Designing a minibinder against glutaredoxin

The starting design is a 79-residue helical minibinder that rests its third and fourth helices against glutaredoxin. Every structure and effect described here is computed rather than measured.

Target sequence: MKVTVIGSHLCPDTLYALCKLTEKQADIDFKNLSASLPDLKQYLAVREQNEMYESVRRAGGIGIPYFELEDGTGTLDLNEVLARI

Starting design: GSRMIDRLIEEFAERYGIPESEVKERVETFAEENGLSLNSARGLMELLRIAVDEVDDDEEAEFLARFFIFALIQYANLN

The predicted pose of the binder on its target:
């Protein structure tokens, strides 16, 4: 199953998520905010438009890693993703 | 005492191999031009959005975006 991960190689939680998804043999599409301007633009669109980020936006936080499944389901919860793959 | 942003400028400069004085000048000038704070996550986040949306020069936009995302990640790791 393909999983899109939006995060950063400088973020420990992102690195942990990539490791766990690799253990489950997920087909990972990693969007790296710290290495790609197009990836950063994709992140900013999700952060601004998605209701799950409302509390993150209110707190001024970054909200990564973010996960998107092939059916368009998005979540900030790695365990939810791991349960579905 | 030193400001958190000064430590972030120093760390960014070291990690990316850019002279510290150059990083400081470019970052502080951009913040001043936009009237936004470098001392809060909200200010850094807004500066990131402006760099991505409004800076036409690709090299400058990329530099600023890399700095502000670096700063926001470090800010999150400390909180």
């Amino acid at each position: 199953m393909k999983v899109t991960v939006i995060g950063s190689h400088l973020c420990p939680d992102t690195l942990y998520a990539l490791c766990k998804l690799t253990e489950k043999q997920a087909d990972i599409d990693f969007k790296n905010l710290s290495a790609s301007l197009p990836d950063l633009k994709q992140y900013l669109a999700v952060r601004e438009q998605n209701e799950m980020y409302e509390s993150v936006r209110r707190a001024g936080g970054i909200g990564i890693p973010y996960f998107e499944l092939e059916d368009g389901t998005g979540t900030l919860d790695l365990n939810e993703v791991l349960a579905r793959i | 005492g030193s400001r958190m942003i000064d430590r972030l400028i120093e760390e960014f400069a070291e990690r990316y191999g850019i002279p510290e004085s150059e990083v400081k000048e470019r970052v502080e000038t951009f913040a001043e031009e936009n009237g936004l704070s470098l001392n809060s996550a909200r200010g850094l986040m807004e500066l990131l959005r402006i760099a991505v949306d409004e800076v036409d020069d690709d090299e400058e936009a990329e530099f600023l975006a890399r700095f502000f995302i670096f700063a926001l990640i470090q800010y999150a790791n400390l909180n």

On helix 3, binder Leu48 and Val52 meet target Leu40, and Val52 also reaches target Lys41 and Leu44. Binder Met45 lies against target Arg47, while binder Arg42 hydrogen-bonds to the backbone of target Arg58. On helix 4, binder Ile69 covers target Leu33, Ser34 and Leu40, binder Ile73 meets target Leu10, Cys11 and Ile64, and binder Asn77 touches target Pro12.

All mutations are in the binder. Each step starts from the best design so far, called the reference, and is compared with it.

Step 1. Tyr16→Val with Ala65→Val decreases predicted affinity. Position 16, on helix 1, loses a faint contact with target Leu10. On helix 4, Val65 sits more firmly on target Leu40 than alanine does, and binder Leu72 gains target Ile62. The added packing does not explain the decline, and either mutation could be responsible.

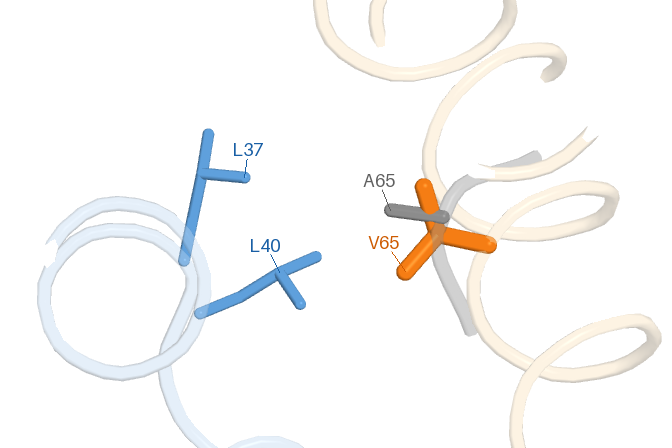
Ala65→Val near target Leu37 and Leu40, with the old side chain gray, the new one orange and target residues blue. These views use one predicted model apiece and draw its polar contacts as dashes; the text goes by what most predictions agree on, which may be fewer bonds.

Step 2. Val52→Tyr has a strongly negative predicted effect. Tyrosine keeps target Lys41 and Leu44 but loses target Leu40. Its ring is probably too large for a spot where compact valine reaches all three.

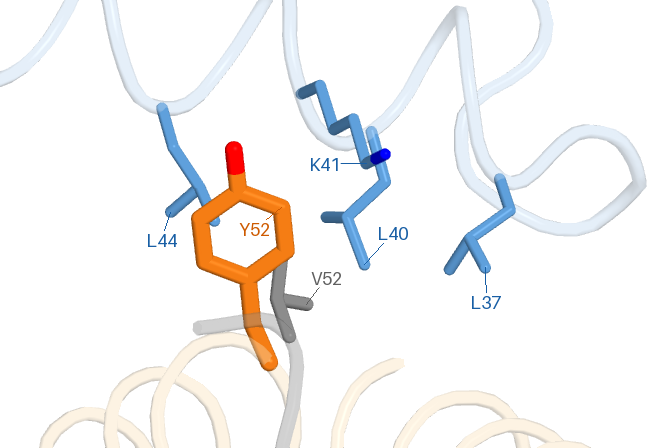
Val52→Tyr beside target Leu40, Lys41 and Leu44.

Step 3. With Arg66→Pro, predicted affinity decreases. Only glancing contacts with target Ser34 and Ala35 disappear, and binder Leu72 gains target Ile62. The likelier cost is to helix 4 itself, since proline lacks the amide hydrogen that a helical hydrogen bond needs.

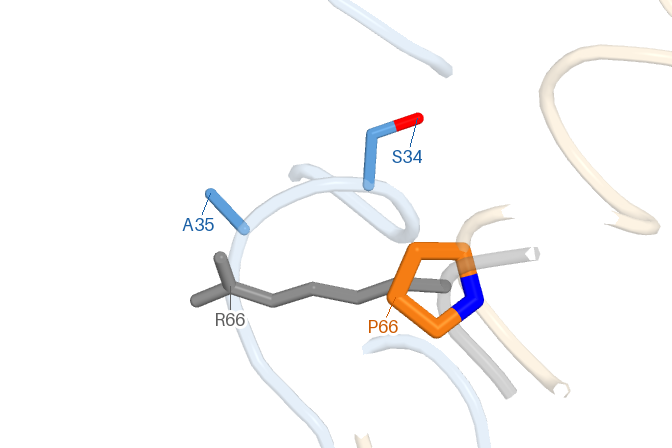
Arg66→Pro near target Ser34 and Ala35.

Step 4. Ile69→Val increases predicted affinity and is carried forward. Valine is one carbon smaller, yet touches the same target residues, Leu33, Ser34 and Leu40. It may fit more comfortably, though the contacts alone do not explain the gain.

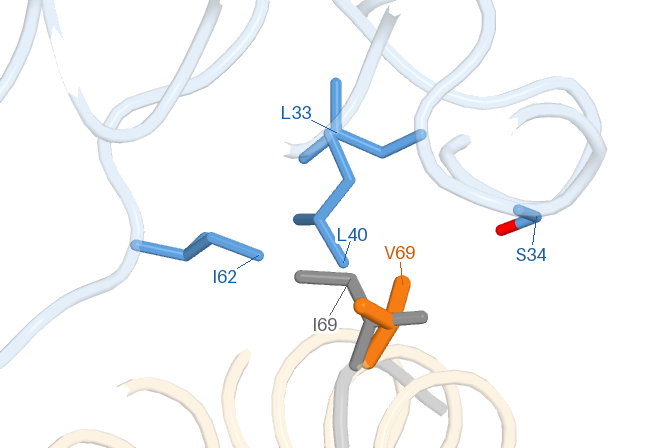
Ile69→Val among target Leu33, Ser34, Leu40 and Ile62.

Step 5. For Met45→Glu with Arg49→Asn, the predicted effect is negative. Glu45 trades packing against target Arg47 for a salt bridge to it and hydrogen-bonds to the backbone of target Gly61, while Asn49 only grazes that arginine. Contacts with target Leu10 and Leu37 appear elsewhere, but binder Leu48 and Val52 both leave target Leu40, and Val52 also leaves target Lys41. The new polar bonds may not repay the lost packing.

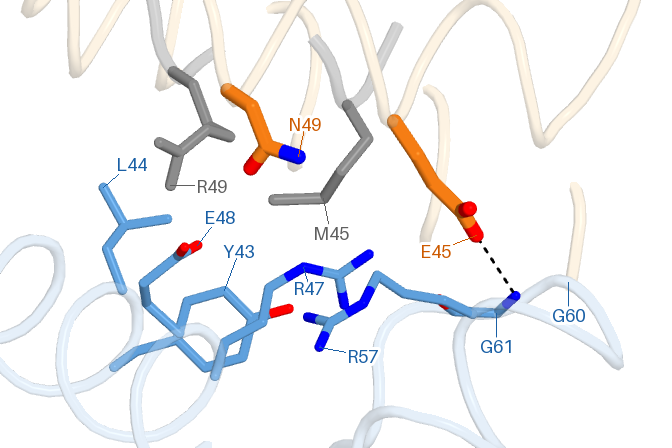
Met45→Glu and Arg49→Asn around target Arg47, Glu48 and Gly61.

Step 6. Met45→Val with Arg49→Phe sharply decreases predicted affinity. Val45 touches target Gly61 instead of Arg47. Phe49 reaches target Leu44 and Glu48, where arginine has no stable partner, and binder Leu48 gains target Leu44. However, binder Val52 loses target Leu40 and binder Val69 loses target Leu33, suggesting that the helices sit less well.

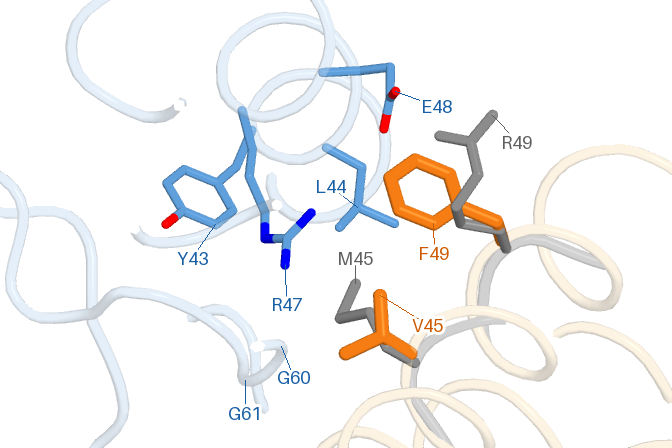
Met45→Val and Arg49→Phe near target Leu44, Arg47, Glu48 and Gly61.

Step 7. Ala41→Gly with Arg42→His has a positive predicted effect, and both enter the reference. His42 keeps the hydrogen bond to the backbone of target Arg58, adds one to that of target Gly60, and lies against target Ala59 and Gly60. Position 41 skims target Gly60 as before, and binder Asn77 loosens from target Pro12. A compact polar ring plausibly suits this exposed backbone, but its share cannot be separated from the glycine's.

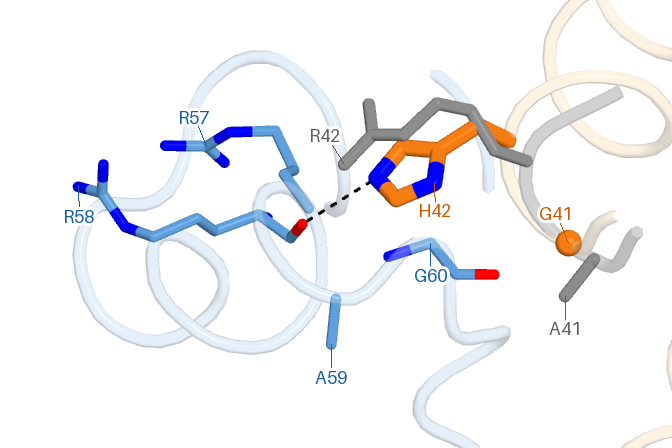
Ala41→Gly and Arg42→His beside target Arg58, Ala59 and Gly60.

Step 8. Leu48→Ala with Phe70→Arg brings a large decrease in predicted affinity. Alanine is too short to reach target Leu40, and binder His42 loses its backbone hydrogen bonds and its contact with target Ala59. Arg70 lies more firmly on target Leu10 than phenylalanine does, and helix 4 gains other contacts, apparently without making up for these losses.

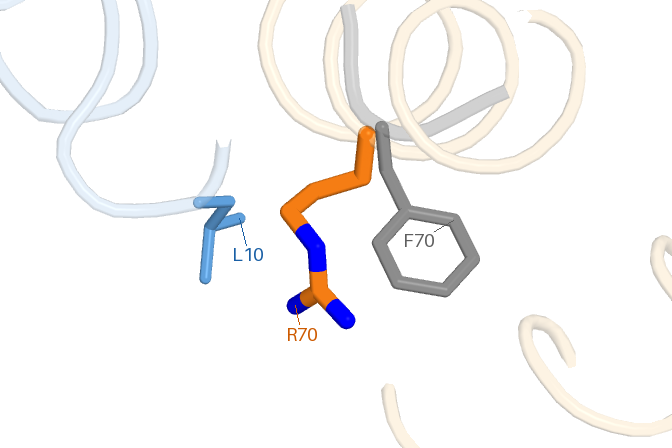
Phe70→Arg beside target Leu10.

Step 9. Arg49→Glu leaves predicted affinity about the same, so the reference stands. Arginine has no lasting contact, and glutamate only brushes target Leu44 and Arg47. Such loose engagement may be why reversing the charge matters little.

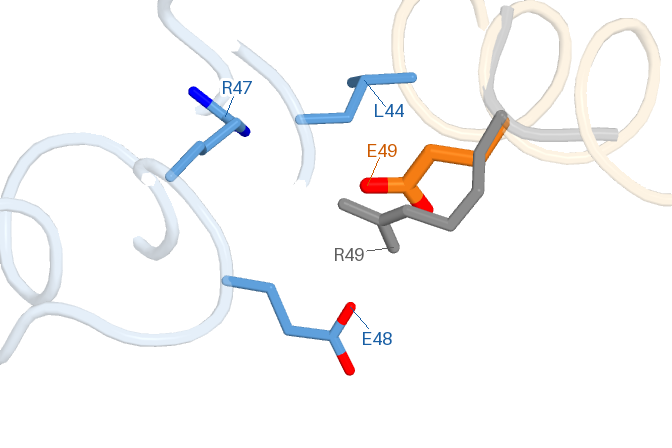
Arg49→Glu near target Leu44, Arg47 and Glu48.

Step 10. The predicted effect of Met45→Phe with Leu48→Ala is strongly negative. Phe45 keeps target Arg47 and adds target Leu44, but Ala48 again loses target Leu40. The parallel with step 8 points toward the missing leucine, although neither step isolates it.

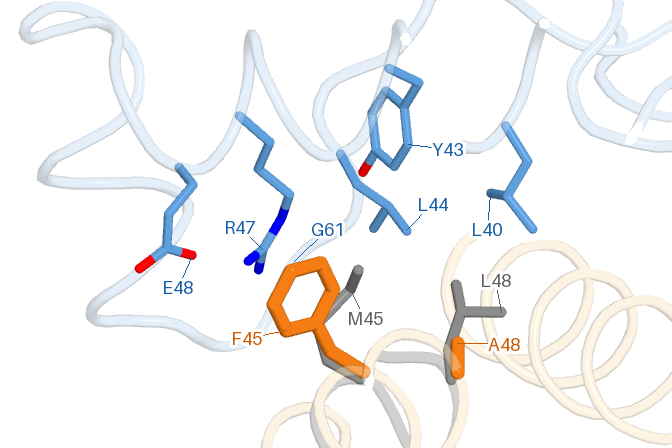
Met45→Phe and Leu48→Ala facing target Leu40, Leu44 and Arg47.

Step 11. Leu48→Met decreases predicted affinity. Methionine still meets target Leu40, and binder Val69 picks up target Ser34, so no lost contact explains the result. Branched leucine may fill the space better than a flexible, unbranched chain.

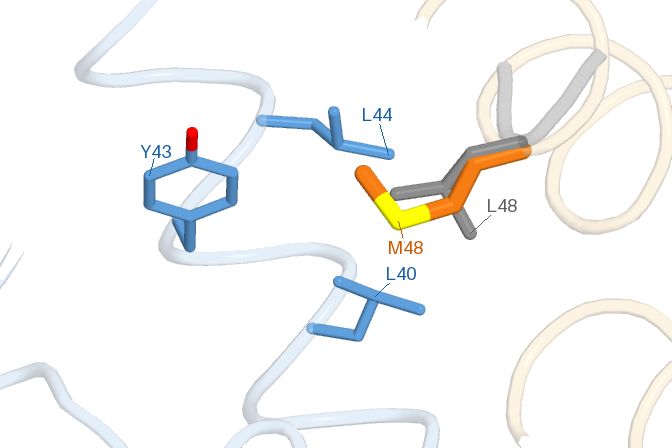
Leu48→Met beside target Leu40, Tyr43 and Leu44.

Step 12. With Arg49→Lys and Asn77→Gln, predicted affinity increases, and both are kept. Unlike the arginine, Lys49 rests against target Glu48 and forms a salt bridge with it, despite the nearby positive charge of target Arg47. The longer Gln77 turns a marginal touch on target Pro12 into steady packing. Either or both could supply the gain.

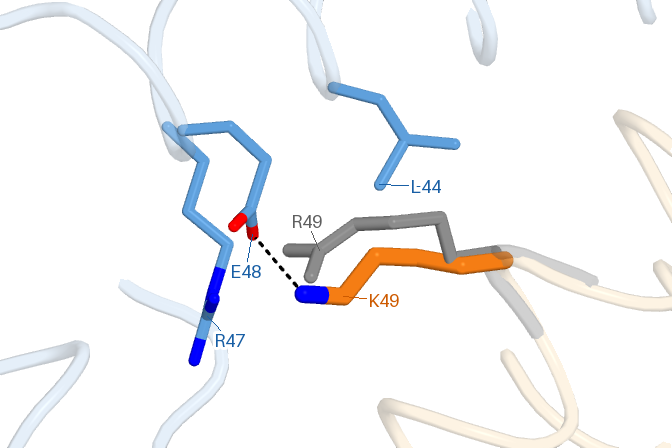
Arg49→Lys near target Leu44, Arg47 and Glu48.

Step 13. Met45→Leu with Leu72→Met greatly decreases predicted affinity. Each keeps its partner, target Arg47 and Ile62 respectively, but binder Ile73 loses target Ile64. Even conservative hydrophobic swaps can apparently disturb neighbouring packing, though which one does so here is unresolved.

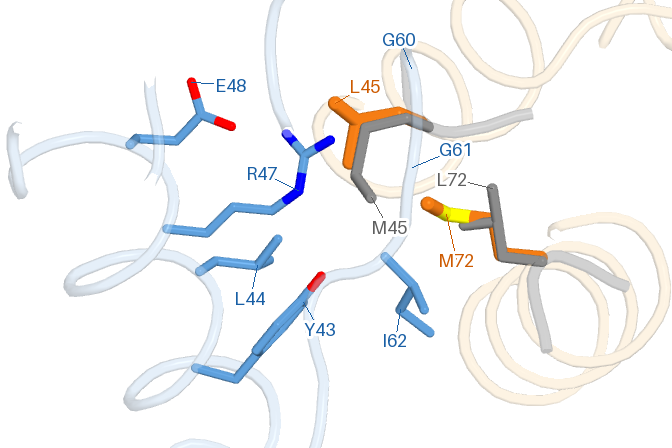
Met45→Leu and Leu72→Met around target Arg47, Gly61 and Ile62.

Step 14. Arg15→Phe with Arg66→Asn has an essentially neutral predicted effect and is not kept. Phe15, on helix 1, lies against target Leu10 as the reference's arginine does, and position 66 stays at the fringe of target Ser34. Binder Val69 loses target Leu33 at no evident net cost.

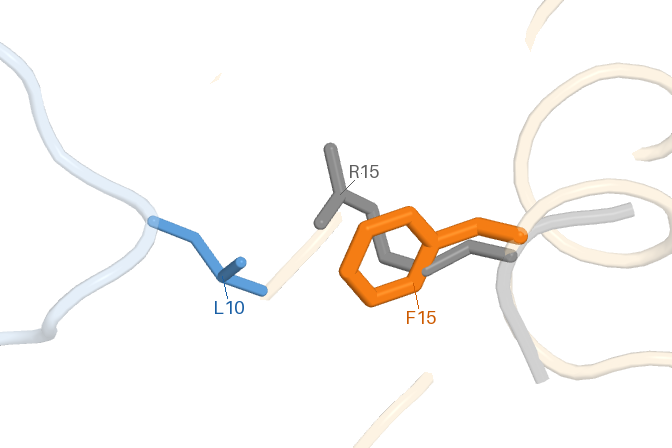
Arg15→Phe beside target Leu10.

Step 15. Arg15→Phe alone leaves predicted affinity about unchanged, and arginine stays. Either an aromatic ring or arginine's long aliphatic stem seems adequate against target Leu10. Comparison with step 14 suggests that Asn66 is tolerated too, supporting the idea that the cost in step 3 comes from proline.

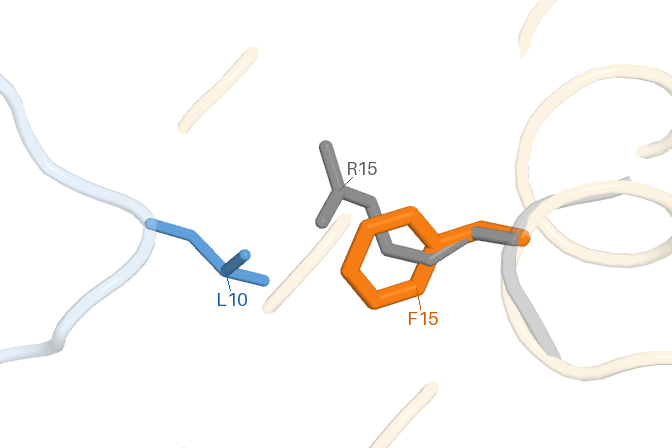
Arg15→Phe as a single mutation, with target Leu10.

Step 16. Ser40→Thr with Glu54→Asp makes no appreciable difference to predicted affinity, and neither is adopted. Position 40 is in a loop and position 54 on helix 3, and neither holds a target contact before or after.

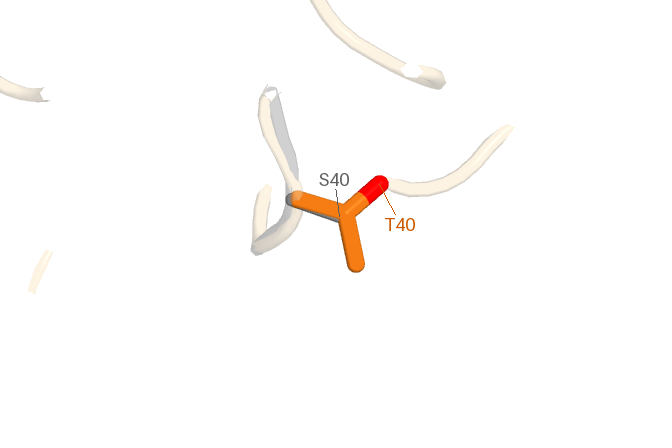
Ser40→Thr, with no target residue close enough to be drawn.

Step 17. For Leu48→Phe, the predicted effect is strongly negative. The ring keeps target Leu40 and adds target Tyr43 and Leu44, so the contacts alone would suggest a gain. Phenylalanine may crowd the target helix, and together with step 11 this implies that shape matters more here than reach.

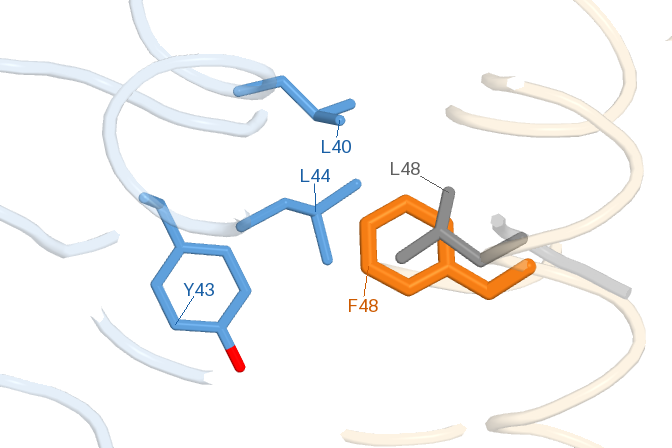
Leu48→Phe against target Leu40, Tyr43 and Leu44.

Step 18. Arg15→Glu with His42→Gly decreases predicted affinity. Glu15 loses target Leu10. Gly42 gives up the hydrogen bonds and packing along target Arg58 to Gly60, leaving only a faint touch, and binder Leu72 loses target Ile62. Both mutations remove contacts, so both may contribute.

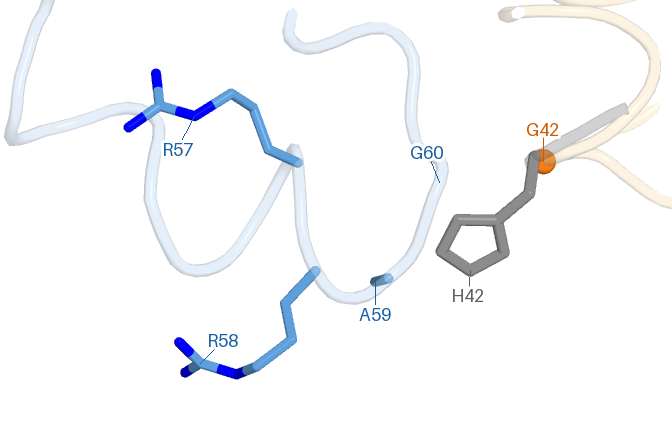
His42→Gly near target Arg58, Ala59 and Gly60.

Step 19. With Val69→Leu and Leu72→Tyr, predicted affinity decreases steeply. Leu69 keeps target Leu33 and Leu40 and adds target Ser34. Tyr72 keeps target Ile62 and hydrogen-bonds to the backbone of target Gly60 and Gly61, while binder Gln77 bonds to that of target Leu10. Yet binder His42 loses its bonds to target Arg58 and Gly60 and its contact with target Ala59. Tyrosine may compete with histidine for this stretch, or the extra bulk at 69 may unseat the binder.

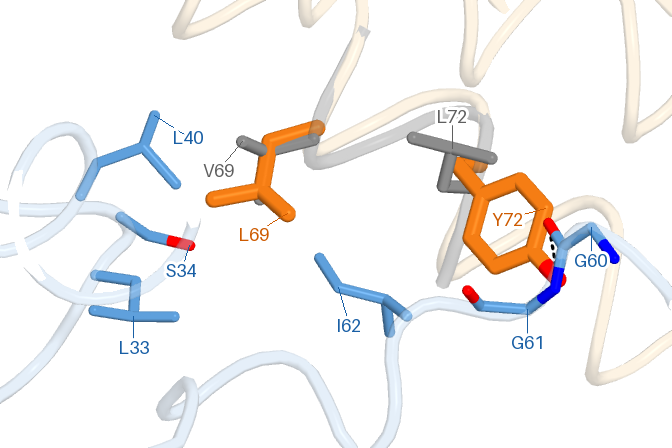
Val69→Leu and Leu72→Tyr among target Leu33, Leu40, Gly60, Gly61 and Ile62.

The best design is the reference from step 12, carrying Ala41→Gly, Arg42→His, Arg49→Lys, Ile69→Val and Asn77→Gln. Its predicted affinity is far above that of the start, and its interface is modelled with confidence.

Final design: GSRMIDRLIEEFAERYGIPESEVKERVETFAEENGLSLNSGHGLMELLKIAVDEVDDDEEAEFLARFFVFALIQYAQLN

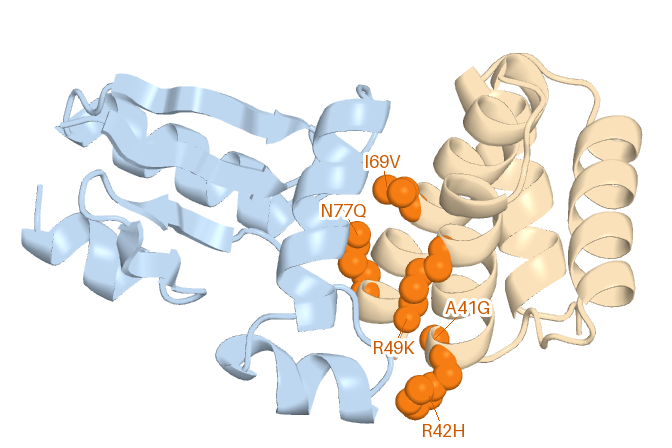
The final complex, with the target pale blue, the binder pale orange and side chains that differ from the start as orange spheres.

The predictions favor a closely fitted aliphatic core around target Leu40, made of binder Leu48, Val52 and Val69. Beside it, they favor keeping binder Met45 on target Arg47, binder Leu72 on target Ile62, and binder Ile73 on target Leu10, Cys11 and Ile64, although 45 and 72 are varied only in pairs and 73 not at all.

At the rim, on the evidence of paired mutations, they favor polar side chains of suitable reach: binder His42, next to Gly41, for the backbone of target Arg58 and Gly60, binder Lys49 for target Glu48, and binder Gln77 for target Pro12. Binder position 15 accepts arginine or phenylalanine.

They disfavor aromatic rings at binder positions 48 and 52, methionine and probably alanine at 48, proline at 66, and new contacts that come at the expense of the core or of binder His42's hydrogen bonds.